# A minibinder against ribosomal protein bS20

The target was small ribosomal subunit protein bS20 from Bacillota: MANIKSQKKRILTNAKSNDINTARRTRVKNLTKEFMTFIEAKDIAGAEAKLPELVSELMSSDIMHKKSSSRKIAYASRLLDELKKQA

The starting design was a 93-residue minibinder: SNGYLYWVNGFPYFDKKKGRWMLDLNVFPVKMSSSYDFREEMDEDALLDLKDIEEEIKSKGLDIDPEDLKKLKKAIKTIEKALEEVREEKANQ

This is the structural model for those sequences.
């Protein structure tokens, strides 16, 4: 009956991973909201300054798979490009 | 055209207090003037994101909280409706 040590290790690992993932989810959400606020305000300089932070977090995030992260980055880039065309 | 585009995020996660899988789903409406072609393209991408989240849940067998699954299905219908409206406006141009 070696399952008790294995179960305890999984519980501890899950707790640490949940804390890290919660922080990463919160950071992605905050960066997204900040970027979208600049887009809605038509603030190109603000959106350009924020985009690298959002992209960096999306690229480094383990909380979503690579395909979803890539699509989000493209989506954000296309919003900014469209705003620039309207200027 | 005026209206909303939709940025969507969906993060399946295990909630240690509830002992079950949850979905942290966010749908951010973005008010932006744009062509109907651009809006259609962006709405299609948002819908693909939601469908991919739904497929990930199914393929991994995640027992997601039913209330969060309801929010996901509502978000899909919201984007589908937005896409239908853009396509109708394009057909009337």
């Amino acid at each position: 009956m070696a399952n008790i040590k294995s179960q305890k290790k999984r519980i501890l690992t899950n707790a640490k991973s949940n804390d890290i993932n919660t922080a990463r989810r919160t950071r992605v959400k905050n960066l997204t909201k900040e970027f979208m606020t600049f887009i809605e305000a038509k603030d190109i300089a603000g959106a350009e300054a924020k985009l690298p932070e959002l992209v960096s977090e999306l690229m480094s995030s383990d909380i979503m798979h690579k395909k979803s992260s890539s699509r989000k980055i493209a989506y954000a880039s296309r919003l900014l490009d469209e705003l620039k065309k309207q200027a | 055209s005026n209206g909303y585009l939709y940025w969507v995020n969906g993060f399946p996660y295990f909630d240690k207090k509830k002992g079950r899988w949850m979905l942290d789903l966010n749908v951010f409406p973005v008010k932006m003037s744009s062509s109907y072609d651009f809006r259609e393209e962006m709405d299609e991408d948002a819908l693909l994101d939601l469908k991919d989240i739904e497929e990930e849940i199914k393929s991994k067998g995640l027992d997601i909280d039913p209330e969060d699954l309801k929010k996901l299905k509502k978000a899909i219908k919201t984007i589908e409706k937005a896409l239908e409206e853009v396509r109708e406006e394009k057909a009337n141009q």

The site was a largely helical surface where target residues M36, I63, M64, Y75, L79 and L83 offered hydrophobic contact among the basic R25, K29, K67, R71, K72 and R78. The binder met it with strands 1 and 2, the loop after strand 2, and helix 1. All structures and binding outcomes here came from computation rather than measurement. Each step edited the best binder design so far and was compared with it.

## Strand 1 and the loop after strand 2

Step 1 was W7M/M32F. W7, on strand 1, lay against target T32, M36, K72, Y75 and A76, while M32, in the loop, touched target E82 and L83. The pair was predicted to boost binding and was carried forward. M7 kept target T32, M36 and Y75, and F32 extended the loop's reach to target I39 and L79. Flexible methionine may have fitted between the helices more easily while the ring covered more hydrophobic surface, but neither edit was tested alone.

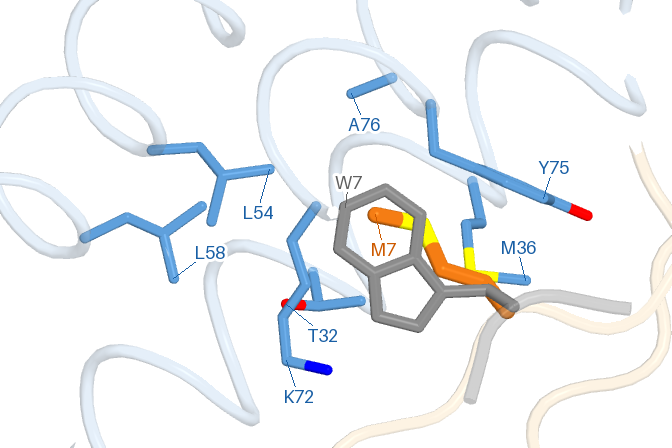
W7M near target T32, M36, K72 and Y75, with the old side chain gray, the new one orange and target residues blue. Throughout, dashed lines are the polar contacts of just the one model drawn; the text follows the consensus of the predictions, so the two can differ.

Step 2 tried L5V/S34A. L5, on strand 1, only grazed target Y75 and L79, as loop residue S34 did target E82 and Q86. Predicted binding diminished sharply, and no reliable placement of the binder emerged. Such light contacts did not explain the loss.

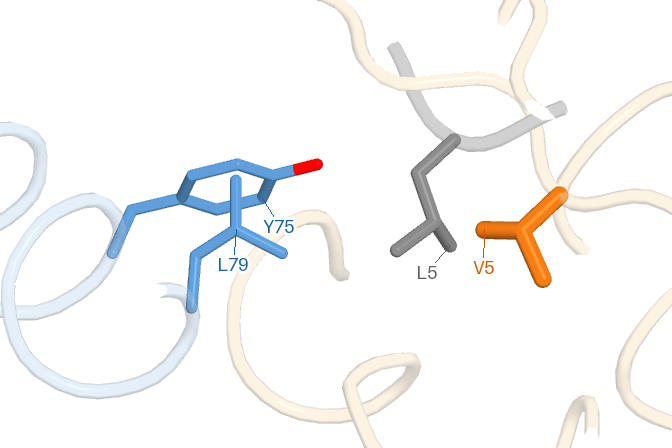
L5V beside target Y75 and L79, with the variant overlaid on the earlier pose.

In step 3, M7I/F28W replaced the methionine touching target T32, M36 and Y75 and a strand 2 ring resting on target K29, T32 and K33. The modelled interaction got weaker. I7 lost target T32, and W28 traded target K33 for M36. Branched isoleucine may have fitted less well, or the larger ring may have crowded the neighbouring strand.

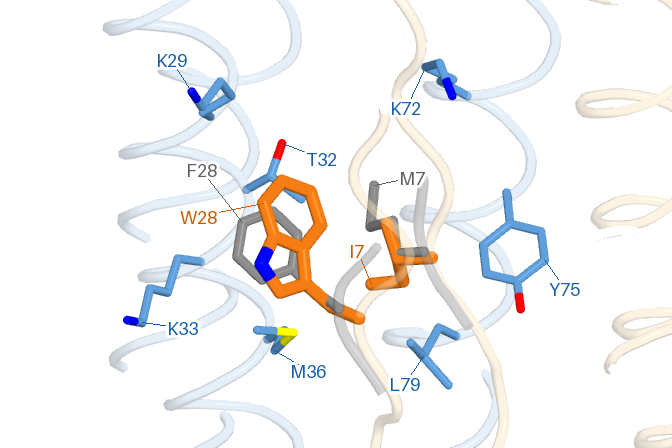
M7I/F28W among target K29, T32, K33, M36 and Y75.

## Helix 1 and the strands

Step 4 made V8A/F38P. The backbone of V8, on strand 1, hydrogen-bonded to target K72, and F38, on helix 1, covered target R78, L79 and E82. These edits were predicted to destabilize the complex greatly. The binder shifted, A8 made no lasting contact, P38 touched target Y75 instead, and binder Y6 lost its backbone bond to Y75. Proline may have distorted the helix, and alanine favors strands less than valine does.

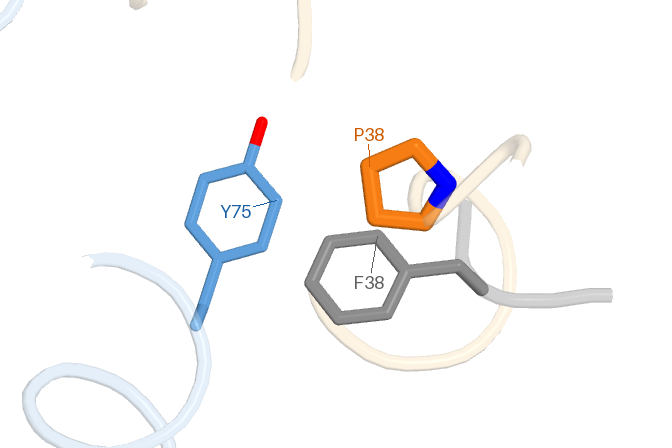
F38P near target Y75, with the old binder overlaid on the new pose.

Step 5, Y13F/E41N, changed a strand 1 ring lying on target R25 and a helix 1 glutamate that brushed target R78. Affinity was expected to stay about the same, and the edits were not kept. Both contacts persisted, suggesting that neither the hydroxyl nor this charge contributed much.

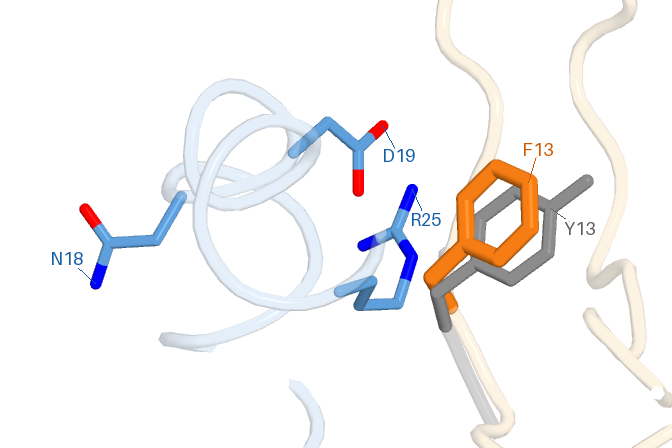
Y13F near target N18, D19 and R25.

Step 6 combined M7W/F38L, restoring tryptophan where M7 met target T32, M36 and Y75 and removing the ring from target R78, L79 and E82. The variant was predicted to bind far worse and could not be placed with confidence. Tryptophan had been accommodated in the starting design, so the trouble may have lain in leucine's smaller surface or in the combination, now alongside binder F32.

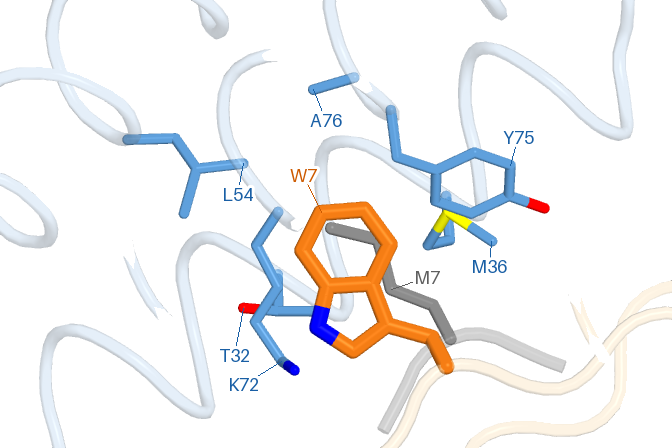
M7W among target T32, M36, K72, Y75 and A76.

Step 7 was F11L/F32K. F11, on strand 1, spanned target R25, V28, I63 and M64, and F32 sat on target I39, L79, E82 and L83. The modelled interaction became much weaker. L11 retained only target I63 and M64, while K32 merely skimmed target E82. Leucine probably covered too little, and a charged lysine was a poor match for a mostly hydrophobic patch, though their shares could not be separated.

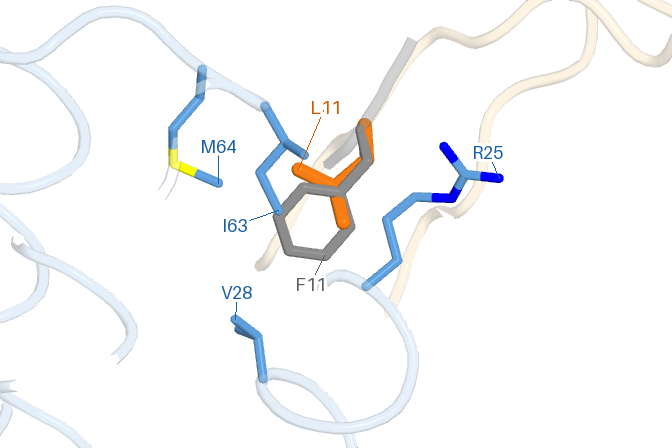
F11L beside target R25, V28, I63 and M64.

In step 8, M7F/D52S altered the contact with target T32, M36 and Y75 and removed a helix 1 aspartate that formed salt bridges with target K67 and R71. A large reduction in affinity was expected. F7 touched target K72 in place of Y75, S52 had no stable partner, and hydrogen bonds from binder Y6 and N9 disappeared. The rigid ring may have displaced strand 1, while serine could not replace the charge.

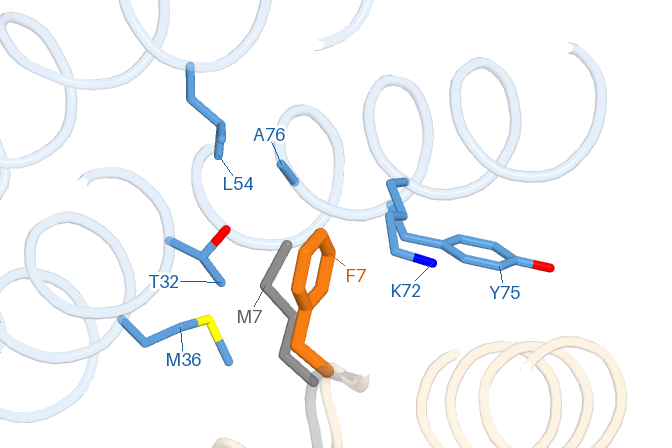
M7F among target T32, M36, K72 and Y75.

Step 9 introduced Y6K/D45Q. Y6, on strand 1, bonded through its backbone to target Y75, and D45, on helix 1, paired with target R78. Binding was predicted to diminish steeply. The binder moved, K6 lost steady contact, and Q45 only grazed target R71 and Y75. Adding a positive charge and removing a negative one probably suited this basic surface poorly.

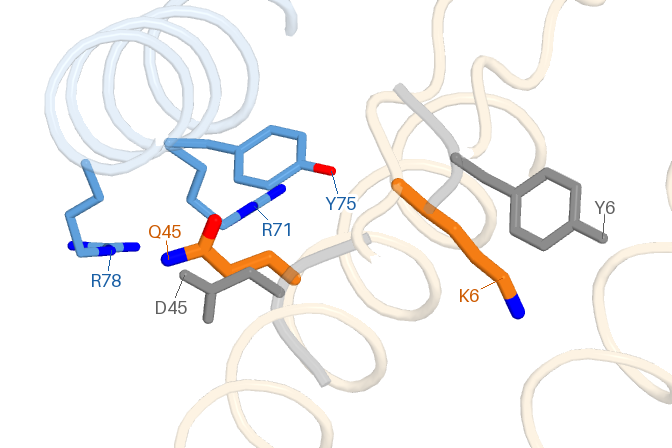
Y6K/D45Q near target R71, Y75 and R78.

## The two strands and their flanks

Step 10, N26P/V30A, edited strand 2, where N26 touched target K29 and V30 touched target M36 and E40. The predicted stability of the complex was essentially unchanged, and the pair was set aside. P26 and A30 held the same contacts, so a small side chain appeared sufficient at position 30.

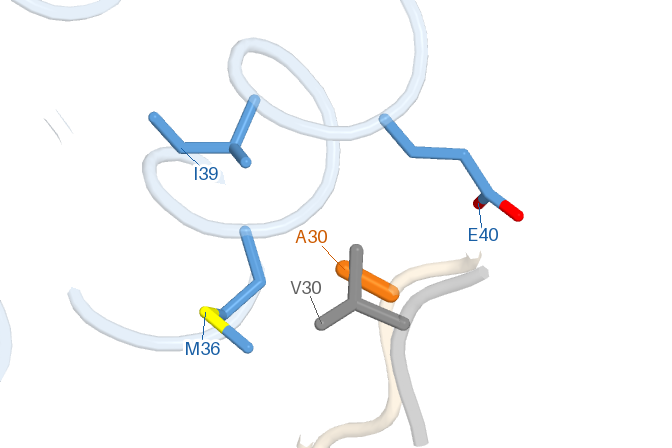
V30A beside target M36, I39 and E40.

Step 11 applied F11Q/Y13Q to strand 1. Both rings lay on target R25, and F11 also reached target V28, I63 and M64. This design was predicted to bind much worse, with no dependable binding arrangement. Polar glutamines presumably could not replace flat rings against hydrophobic side chains and the arginine.

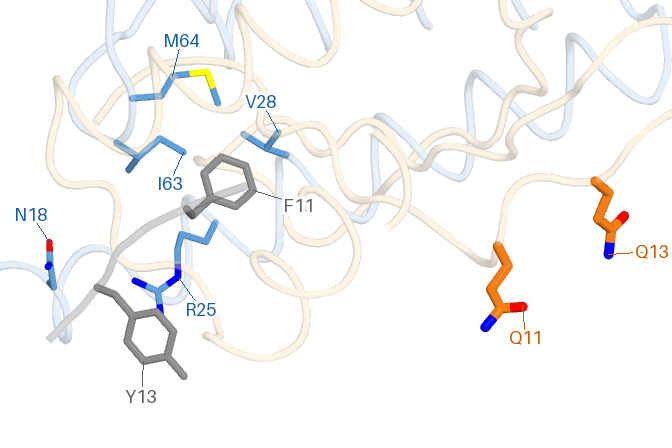
F11Q/Y13Q near target R25, V28, I63 and M64, with the variant overlaid on the earlier pose.

Step 12 paired K16P/F38L. Loop residue K16 had no consistent target contact in the best design so far, whereas F38 covered target R78, L79 and E82. The edits were expected to reduce affinity. P16 picked up target N18, but L38 kept only target E82. The lost coverage was a plausible cause, and the milder decline than in step 6 suggested that W7 had contributed there.

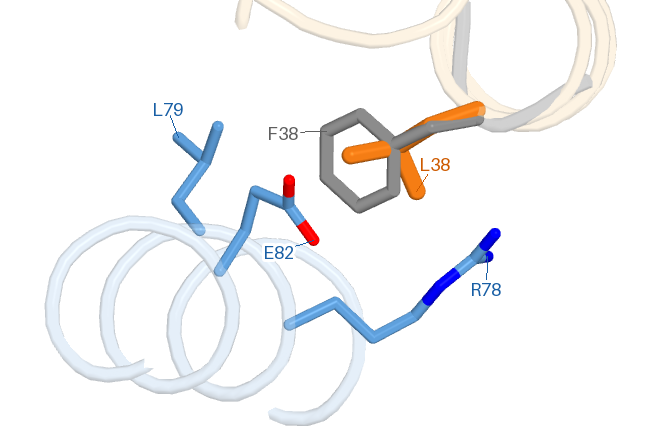
F38L beside target R78, L79 and E82.

Step 13 was V30Y/K60Y. V30 rested on target M36 and E40, while K60, on helix 1, made no regular contact. The modelled interaction weakened drastically, and the binder's position became uncertain. Tyrosine may have been too bulky at position 30, although an effect of Y60 could not be excluded.

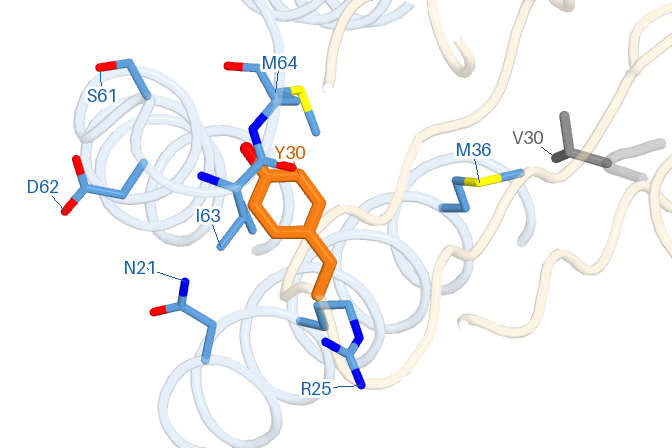
V30Y with target R25, M36, I63 and M64 drawn, the variant overlaid on the earlier pose.

Step 14, P12G/V30Y, again replaced the valine on target M36 and E40, this time along with a strand 1 proline that had no steady target partner. The complex was predicted to be strongly destabilized. Y30 still touched both target residues and G12 gained nothing, so the contacts offered no explanation. Glycine may have loosened the strand, but the shared edit with step 13 cast suspicion on tyrosine.

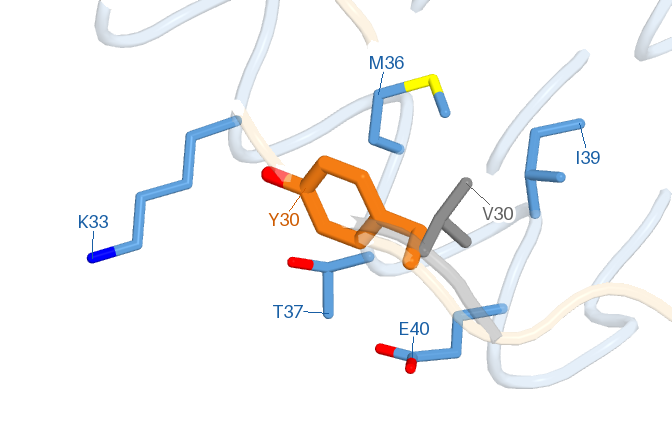
V30Y among target K33, M36, I39 and E40.

In step 15, M7L/S34F changed the side chain on target T32, M36 and Y75 and the loop serine that brushed target E82 and Q86. Expected affinity fell greatly, and no trustworthy model of the complex resulted. Leucine's branching may have fitted poorly. Alternatively, the loop may have needed serine, since its replacement in step 2 also accompanied a large decline.

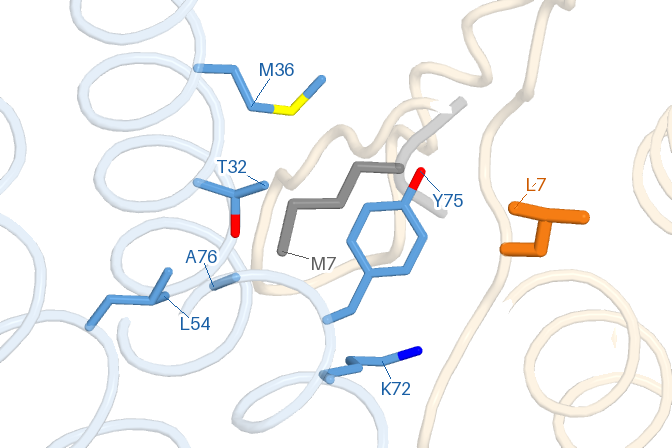
M7L near target T32, M36 and Y75, with the variant overlaid on the earlier pose.

Step 16 made V30A/D49A. V30 touched target M36 and E40, and D49, on helix 1, lay against target R71 and formed salt bridges with R71 and K72. The edits were predicted to stabilize the complex and were kept. A30 preserved its contacts, while A49 only skimmed target R71. Binder M7 gained target F35, N9 hydrogen-bonded to target K72, and F11 reached target K29, though F38 lost target R78. Giving up the salt bridges may have let strand 1 settle closer. The neutral result in step 10 pointed toward D49A, but neither step isolated an edit.

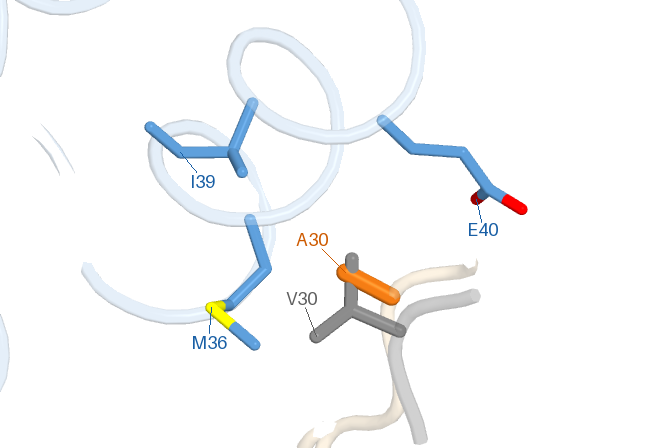
V30A next to target M36, I39 and E40.

## The whole interface

The best design overall carried W7M/V30A/M32F/D49A and was predicted to bind better than the start, with a confidently modelled interface: SNGYLYMVNGFPYFDKKKGRWMLDLNVFPAKFSSSYDFREEMDEDALLALKDIEEEIKSKGLDIDPEDLKKLKKAIKTIEKALEEVREEKANQ

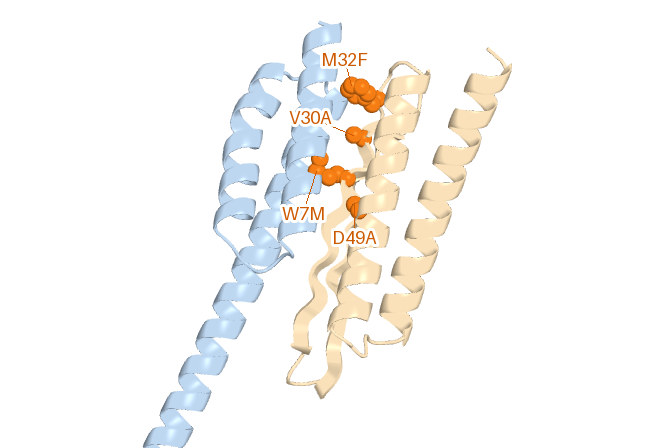
The final complex, with the target pale blue, the binder pale orange and side chains that differ from the start as orange spheres.

Because edits came in pairs, preferences at single positions remained inferences. The predictions favored flexible methionine at binder position 7, against target T32, F35, M36, Y75 and A76. They favored aromatic rings at 11, over target V28, I63 and M64, at 32, over target I39, L79 and L83, and at 38, over target L79 and E82. Either tyrosine or phenylalanine served at 13, against target R25.

Around this hydrophobic contact, the predictions favored preserving the backbone bonds from binder Y6 and V8 to target Y75 and K72, with a small side chain at 30. Acidic D45 and D52 suited target K67, R71 and R78, yet the charges at 41 and 49 appeared dispensable. The predictions argued against bulk at 30, lysine at 6 or 32, smaller or polar replacements for the rings, proline at 38, and assuming that lightly contacting residues such as L5 and S34 were free to change.